User: The target is an HNH endonuclease from Pseudonocardiaceae, possibly just one domain of it.

Target sequence: MRYDAAARQRRGLPARPRPGSPSRAAREAVLERDGWCCQRCGRALAGAAYSLQHRLPRGRAGGNAPANLVLVCGSATTPGGCHNWIEHQDRRAATREGWLVPSGIAPEDWPVRRHDDWALPGETRWAPCLPHPLQVDPESRWAA

Starting minibinder: MSEAQKKLNKLLDEDPEKQGKPVKNEEAIDKMMEELGVTFDELALLMSEWYKQKLEREKAKKQ

Predicted starting complex, target first:
Amino acid sequence: MRYDAAARQRRGLPARPRPGSPSRAAREAVLERDGWCCQRCGRALAGAAYSLQHRLPRGRAGGNAPANLVLVCGSATTPGGCHNWIEHQDRRAATREGWLVPSGIAPEDWPVRRHDDWALPGETRWAPCLPHPLQVDPESRWAA
Amino acid sequence: MSEAQKKLNKLLDEDPEKQGKPVKNEEAIDKMMEELGVTFDELALLMSEWYKQKLEREKAKKQ
């Protein structure tokens, strides 16, 4: 049986809090903006394990602004979840797709690839945008 | 401006085939990192700065 973190996740609460966690208002805004669904896979997350992913980690000056927070399913230790994929399967691909932000870059300057569209997470909605120059491969050309 | 930034800017601004084109796939990214002596995160910073400078130059031309 998994310990306290799993129980919190099953109740729809975020993974175990960290120093400098998002305010209640910030957390609630992200959950509402993201429709209580995983932004990578689309899974409904009310009553399921989920994380508010810091795209630029707090240890690299990542903040709790909406542009840095994305709702994803699972946890770092839950196989088959998007949080686990982002953290462990291919961090370079996760970074290129925008689920992680390179150190030193503002999250507002590093879009997320949701399916085949690039967008930035805003305060109340996702805003379509062009990808960062390093996010596009030669055969995709610049999406304009 | 760092030497890596100067090298990147020259590559992106002066090579007609590469001017305005995105960084190629993973192999091309790895080659750029090796040639410039930078990590992926550093390359992203250099590309961000190059792009900001490009936008500023374009804005200045319109003023």
């Amino acid at each position: 049986m998994r310990y306290d973190a799993a129980a919190r996740q099953r109740r729809g609460l975020p993974a175990r809090p960290r120093p400098g966690s998002p305010s209640r208002a910030a957390r609630e805004a992200v959950l509402e903006r993201d429709g209580w669904c995983c932004q990578r896979c689309g899974r409904a997350l009310a009553g399921a394990a989920y994380s508010l992913q810091h795209r630029l980690p707090r240890g690299r000056a990542g903040g709790n602004a909406p542009a840095n927070l994305v709702l994803v399913c699972g946890s770092a230790t839950t196989p088959g979840g998007c949080h686990n994929w982002i953290e462990h399967q291919d961090r370079r691909a996760a970074t290129r797709e925008g689920w992680l932000v390179p150190s030193g870059i503002a999250p507002e300057d590093w879009p997320v690839r949701r399916h085949d569209d690039w967008a930035l997470p805003g305060e109340t909605r996702w805003a379509p945008c062009l990808p960062h120059p390093l996010q596009v491969d030669p055969e995709s050309r610049w999406a304009a | 401006m760092s030497e890596a930034q100067k090298k990147l800017n020259k590559l992106l601004d002066e090579d007609p085939e590469k001017q305005g084109k995105p960084v190629k796939n993973e192999e091309a990214i790895d080659k750029m990192m090796e040639e410039l002596g930078v990590t992926f995160d550093e390359l992203a910073l250099l590309m961000s700065e190059w792009y900001k400078q490009k936008l500023e130059r374009e804005k200045a031309k319109k003023q």

All structures and effects here come from computation, not from experiment.

What happens with A to S at position 44 of the binder?

Model: This mutation is expected to reduce affinity. The binder's A44 rests against the target's P102 and W110, whereas the serine design has no reliable predicted placement. A hydroxyl is probably costly to bury against these largely nonpolar rings, so A44 stays.

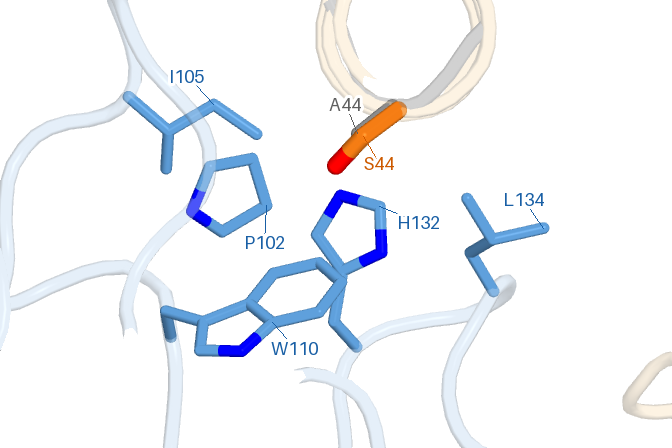
A to S at position 44, overlaid on the parent pose near target P102 and W110, with the old side chain gray, the new one orange and target residues blue. These views use one predicted model apiece and draw its polar contacts as dashes; some don't hold up in repeat predictions, and the text doesn't count them.

User: What about G to E at position 20, K to A at position 24 and Y to F at position 51?

Model: Together they are expected to hurt badly. In the parent sequence, G20 grazes target W142, K24 has no lasting contact and Y51 leans on target P133. Phenylalanine keeps the aromatic ring, but with no dependable model of the new complex, the cause is unclear.

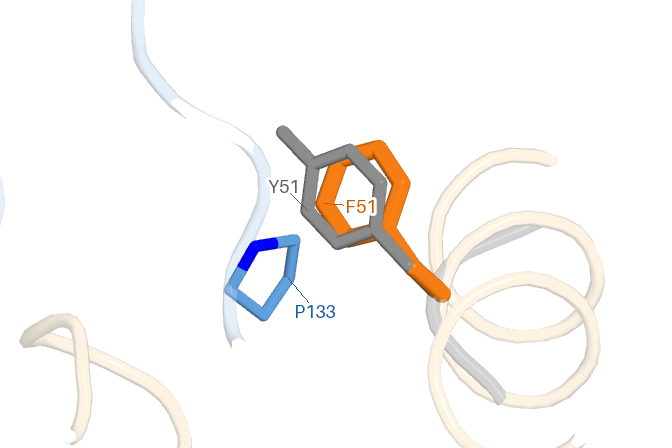
Y to F at position 51, overlaid on the parent pose beside target P133.

User: And N to S at position 25 with L to M at position 45?

Model: Affinity is expected to stay about the same. Serine gives up the loop's faint contact with target D137 and P138, while methionine lies against target G104 and I105 as leucine does. One greasy side chain seems to substitute for another, and the parent sequence is kept.

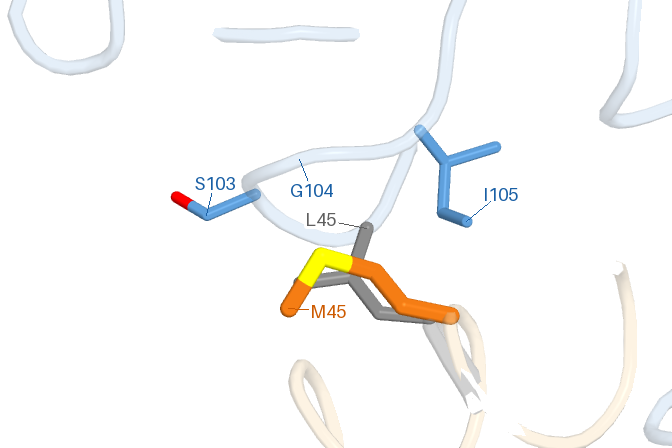
L to M at position 45, with target S103, G104 and I105.

User: How do E to M at position 26 and F to N at position 40 fare?

Model: They are expected to reduce affinity sharply. The binder's E26 forms salt bridges with target R92 and R96, and its F40 fits against target R92, T95 and L134. Removing both the charge and the large hydrophobic ring may explain why no convincing complex emerges.

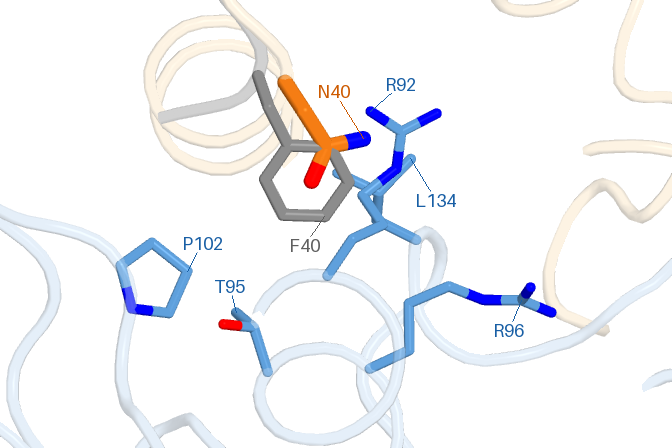
F to N at position 40, overlaid on the parent pose near target R92, T95 and L134.

User: Suppose the mutations are N to D at position 25, E to D at position 26 and F to V at position 40.

Model: That design is expected to hurt affinity greatly, and its placement is uncertain. Aspartate keeps the charge at 26 but may be too short for the target's arginines, while valine fills less space than phenylalanine. The new charge at 25 could also repel target D137.

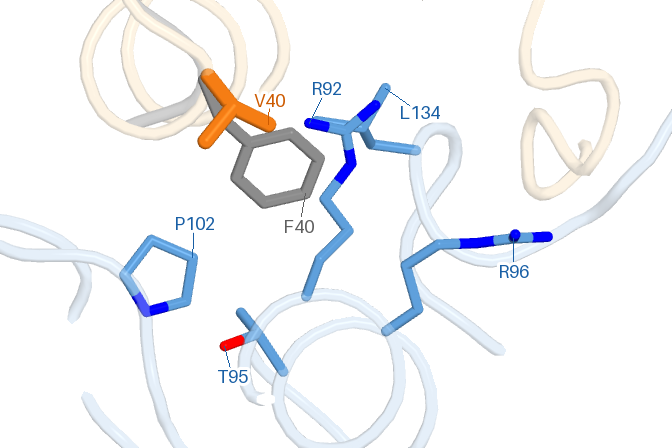
F to V at position 40, overlaid on the parent pose near target R92, T95 and L134.

User: What does L to E at position 45 do alone?

Model: It is expected to hurt. The binder's L45 covers target G104 and I105, and with glutamate the binder has no clear docking position. This patch appears to accept leucine or methionine but offers little to compensate a charge.

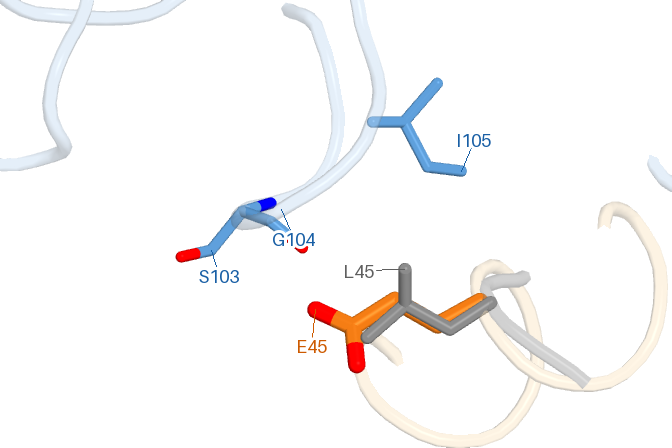
L to E at position 45, overlaid on the parent pose near target G104 and I105.

User: How about F to M at position 40 and L to S at position 43?

Model: The pair is expected to reduce affinity. Both original side chains, on the binder's fourth helix, press on target L134. The new contacts cannot be modelled reliably, but losing a ring and introducing a small polar residue plausibly leaves that leucine less well covered.

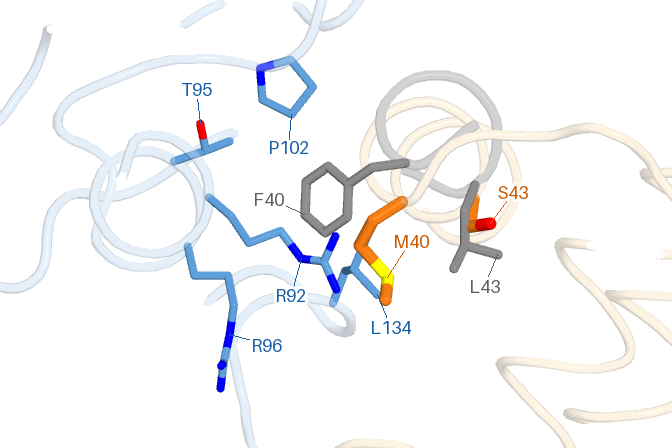
F to M at position 40 and L to S at position 43, overlaid on the parent pose near target R92 and L134.

User: What comes of K to Y at position 21, P to A at position 22 and L to I at position 43?

Model: These are expected to hurt severely, with no trustworthy pose. The binder's K21 and P22 only brush target W142, while L43 meets target L134. Losing proline might loosen the loop, or branched isoleucine might fit the helix poorly; the design cannot separate these possibilities.

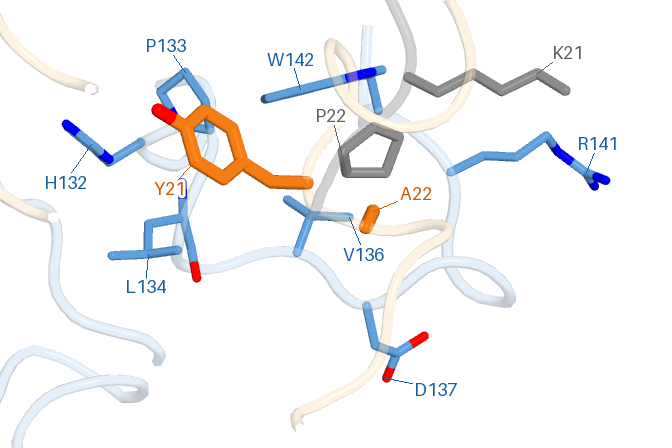
K to Y at position 21 and P to A at position 22, overlaid on the parent pose near target P133 and W142.

User: And N to S at position 25 with S to T at position 48?

Model: This combination is expected to enhance affinity, and it becomes the parent sequence. Threonine keeps serine's hydrogen bond to target H132 while adding a methyl group, and position 25 loses its faint contacts. Elsewhere, binder V23 gains contact with target V136 and binder K52 forms a salt bridge with target D109, although F40 leaves target R92. The interface seems to resettle, and neither mutation can be credited alone.

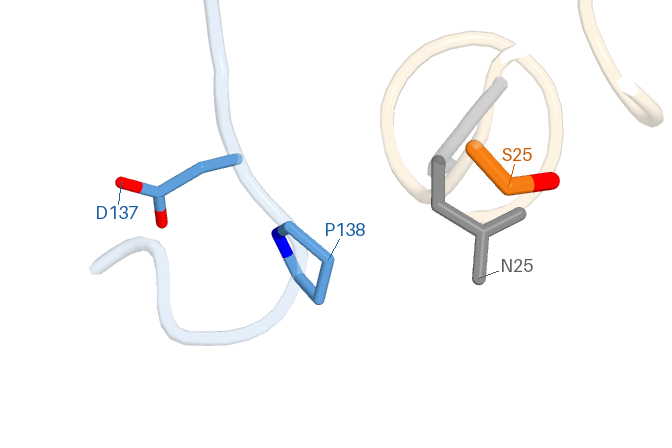
N to S at position 25, with target D137 and P138.

User: What about K to D at position 24, A to S at position 44 and E to A at position 56?

Model: They are expected to reduce affinity substantially, leaving no credible pose. In the parent sequence, K24 skims target V136, E56 has no stable contact, and A44 nestles against target P102, I105 and W110. Serine is a suspect, given its earlier result alone.

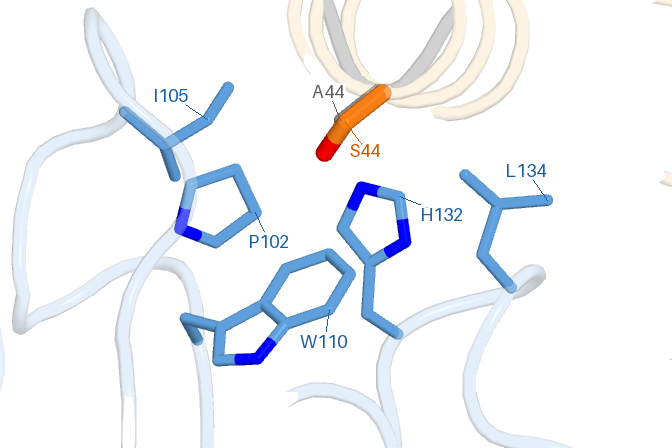
A to S at position 44, overlaid on the parent pose near target P102, I105 and W110.

User: And just K to D at position 24 with A to S at position 44?

Model: Again the design is expected to hurt badly and cannot be placed with confidence, so the drop does not require changing E56. Besides the hydroxyl at 44, reversing the charge at 24 may be unfavorable near the target's acidic D137.

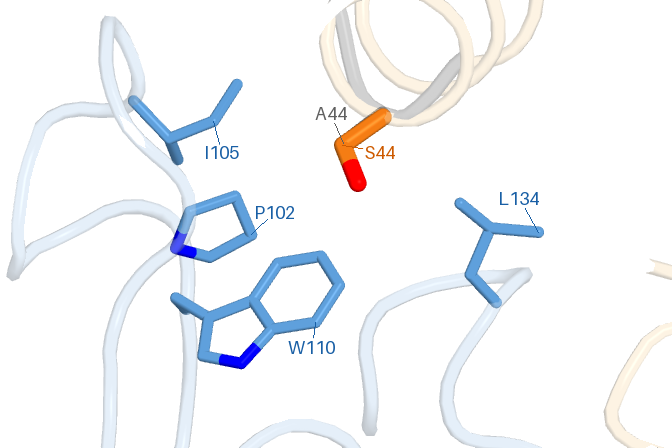
A to S at position 44, overlaid on the parent pose beside target P102, W110 and L134.

User: What follows from K to L at position 18, G to K at position 20 and L to M at position 45?

Model: This design is expected to help, and all three mutations enter the parent sequence. Positions 18 and 20 hold no steady target contact before or after. At 45, leucine touches only target I105 in this background, while flexible methionine also reaches G104. Binder T48 gains contact with target D109, and F40 loses target T95. Methionine belonged to a neutral design earlier, so it may not account for the gain.

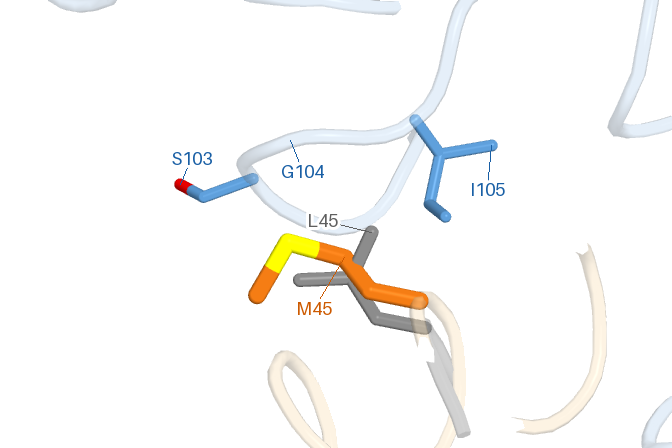
L to M at position 45, beside target S103, G104 and I105.

User: How about S to N at position 25, E to D at position 26 and F to I at position 40?

Model: These are expected to reduce affinity. The binder docks differently: position 26 trades its salt bridge with target R96 for one with R125, and position 40 leaves target P102, W110 and L134 for R125 and P128. Position 25 loses its light touch on target V136. The smaller residues at 26 and 40 may be unable to hold the original site.

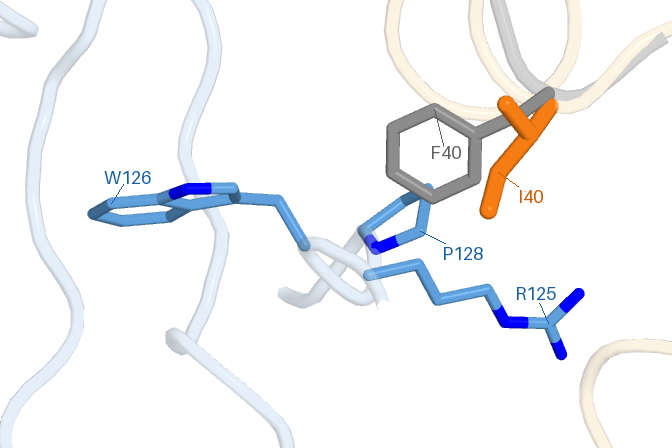
F to I at position 40 near target R125, W126 and P128, with the old binder overlaid on the new pose.

User: What of P to W at position 22, F to E at position 40 and D to I at position 41?

Model: The set is expected to hurt. The pose changes, and none of the new residues keeps a steady contact. Before, P22 grazes target P133 and Q135, F40 sits on target P102, W110 and L134, and D41 meets target P102 and S103. Glutamate is probably a poor match for the hydrophobic surface under F40.

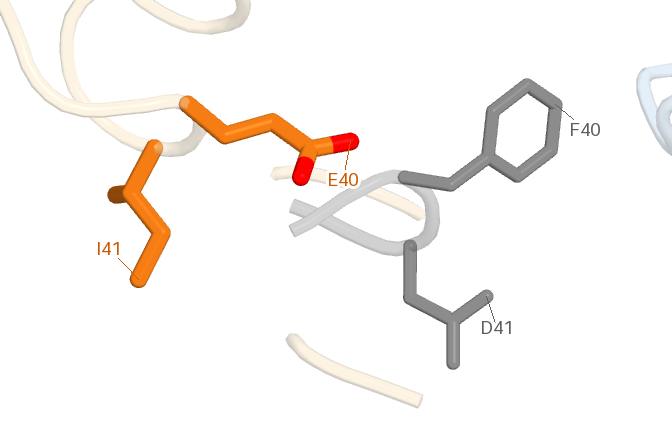
F to E at position 40 and D to I at position 41, with the old binder overlaid on the new pose and no target residue near enough to draw.

User: And V to E at position 23, I to F at position 29 and K to R at position 52?

Model: They are expected to reduce affinity steeply, and the placement becomes unreliable. In the parent sequence, V23 makes a backbone hydrogen bond with target P133, I29 contacts target V136, and K52 pairs with target D109. Arginine retains the charge, so an acid at 23 or crowding at 29 seems a likelier cause.

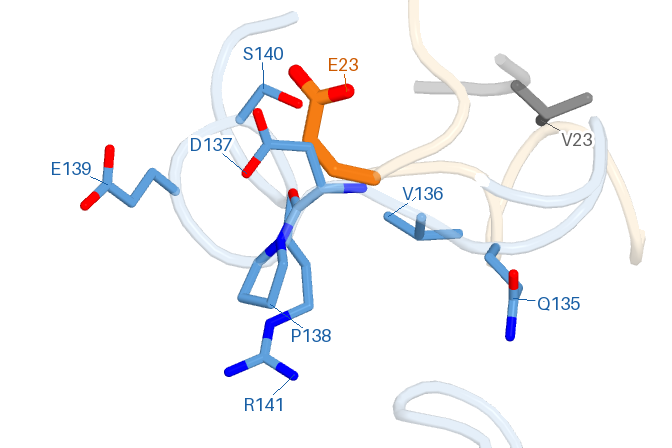
V to E at position 23, overlaid on the parent pose near target V136, D137 and E139.

User: What does K to Q at position 24 do?

Model: It is expected to enhance affinity, and it is carried forward. Glutamine only skims target V136, just as lysine does, while binder M47 gains contact with target H132. The local contacts do not explain the benefit, which may be indirect.

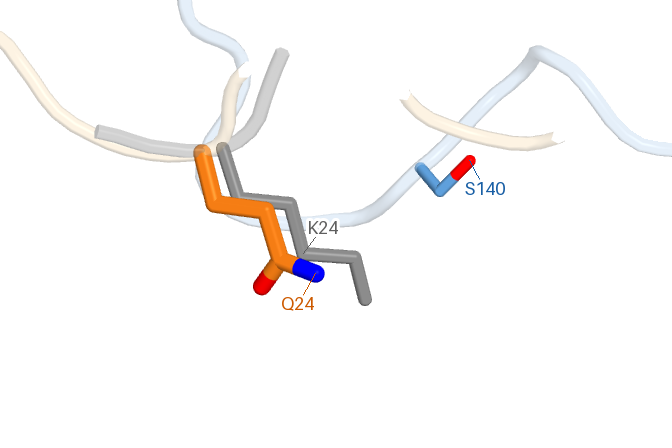
K to Q at position 24, with target S140.

User: Which design is best overall, and what does this target want?

Model: The best carries L18, K20, Q24, S25, M45 and T48, and is expected to enhance affinity greatly over the start, with a confidently modelled interface.

Final sequence: MSEAQKKLNKLLDEDPELQKKPVQSEEAIDKMMEELGVTFDELAMLMTEWYKQKLEREKAKKQ

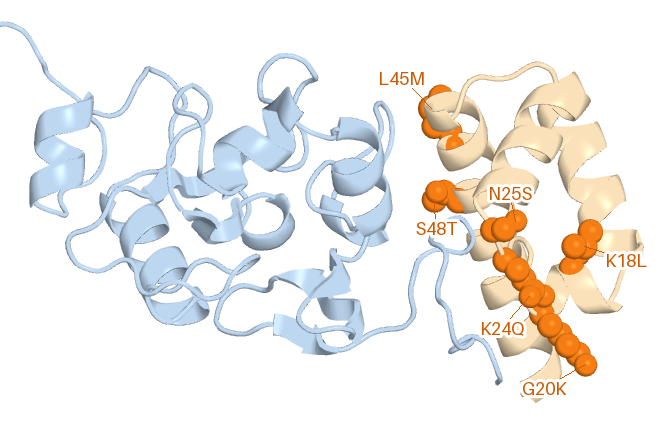
The final complex, with the target pale blue, the binder pale orange and side chains that differ from the start as orange spheres.

The predictions favor a hydrophobic core on the binder's fourth helix: aromatic F40 against target P102, W110 and L134, small nonpolar A44, and methionine or leucine at 45 over target G104 and I105. Binder V23, I29, L43 and M47 surround target L134, while P22 and Y51 cover target P133.

Around that core, they favor keeping binder E26 and D30 opposite the target's arginines, D41 beside target S103, a hydroxyl at 48 for target H132, and K52 opposite target D109. Neutral glutamine is preferred at 24.

They disfavor serine at 44 and glutamate at 45. Replacing F40, E26 or L43, or adding acids to the loop at 23 to 25, also looks risky, though those mutations only appear in combination with others.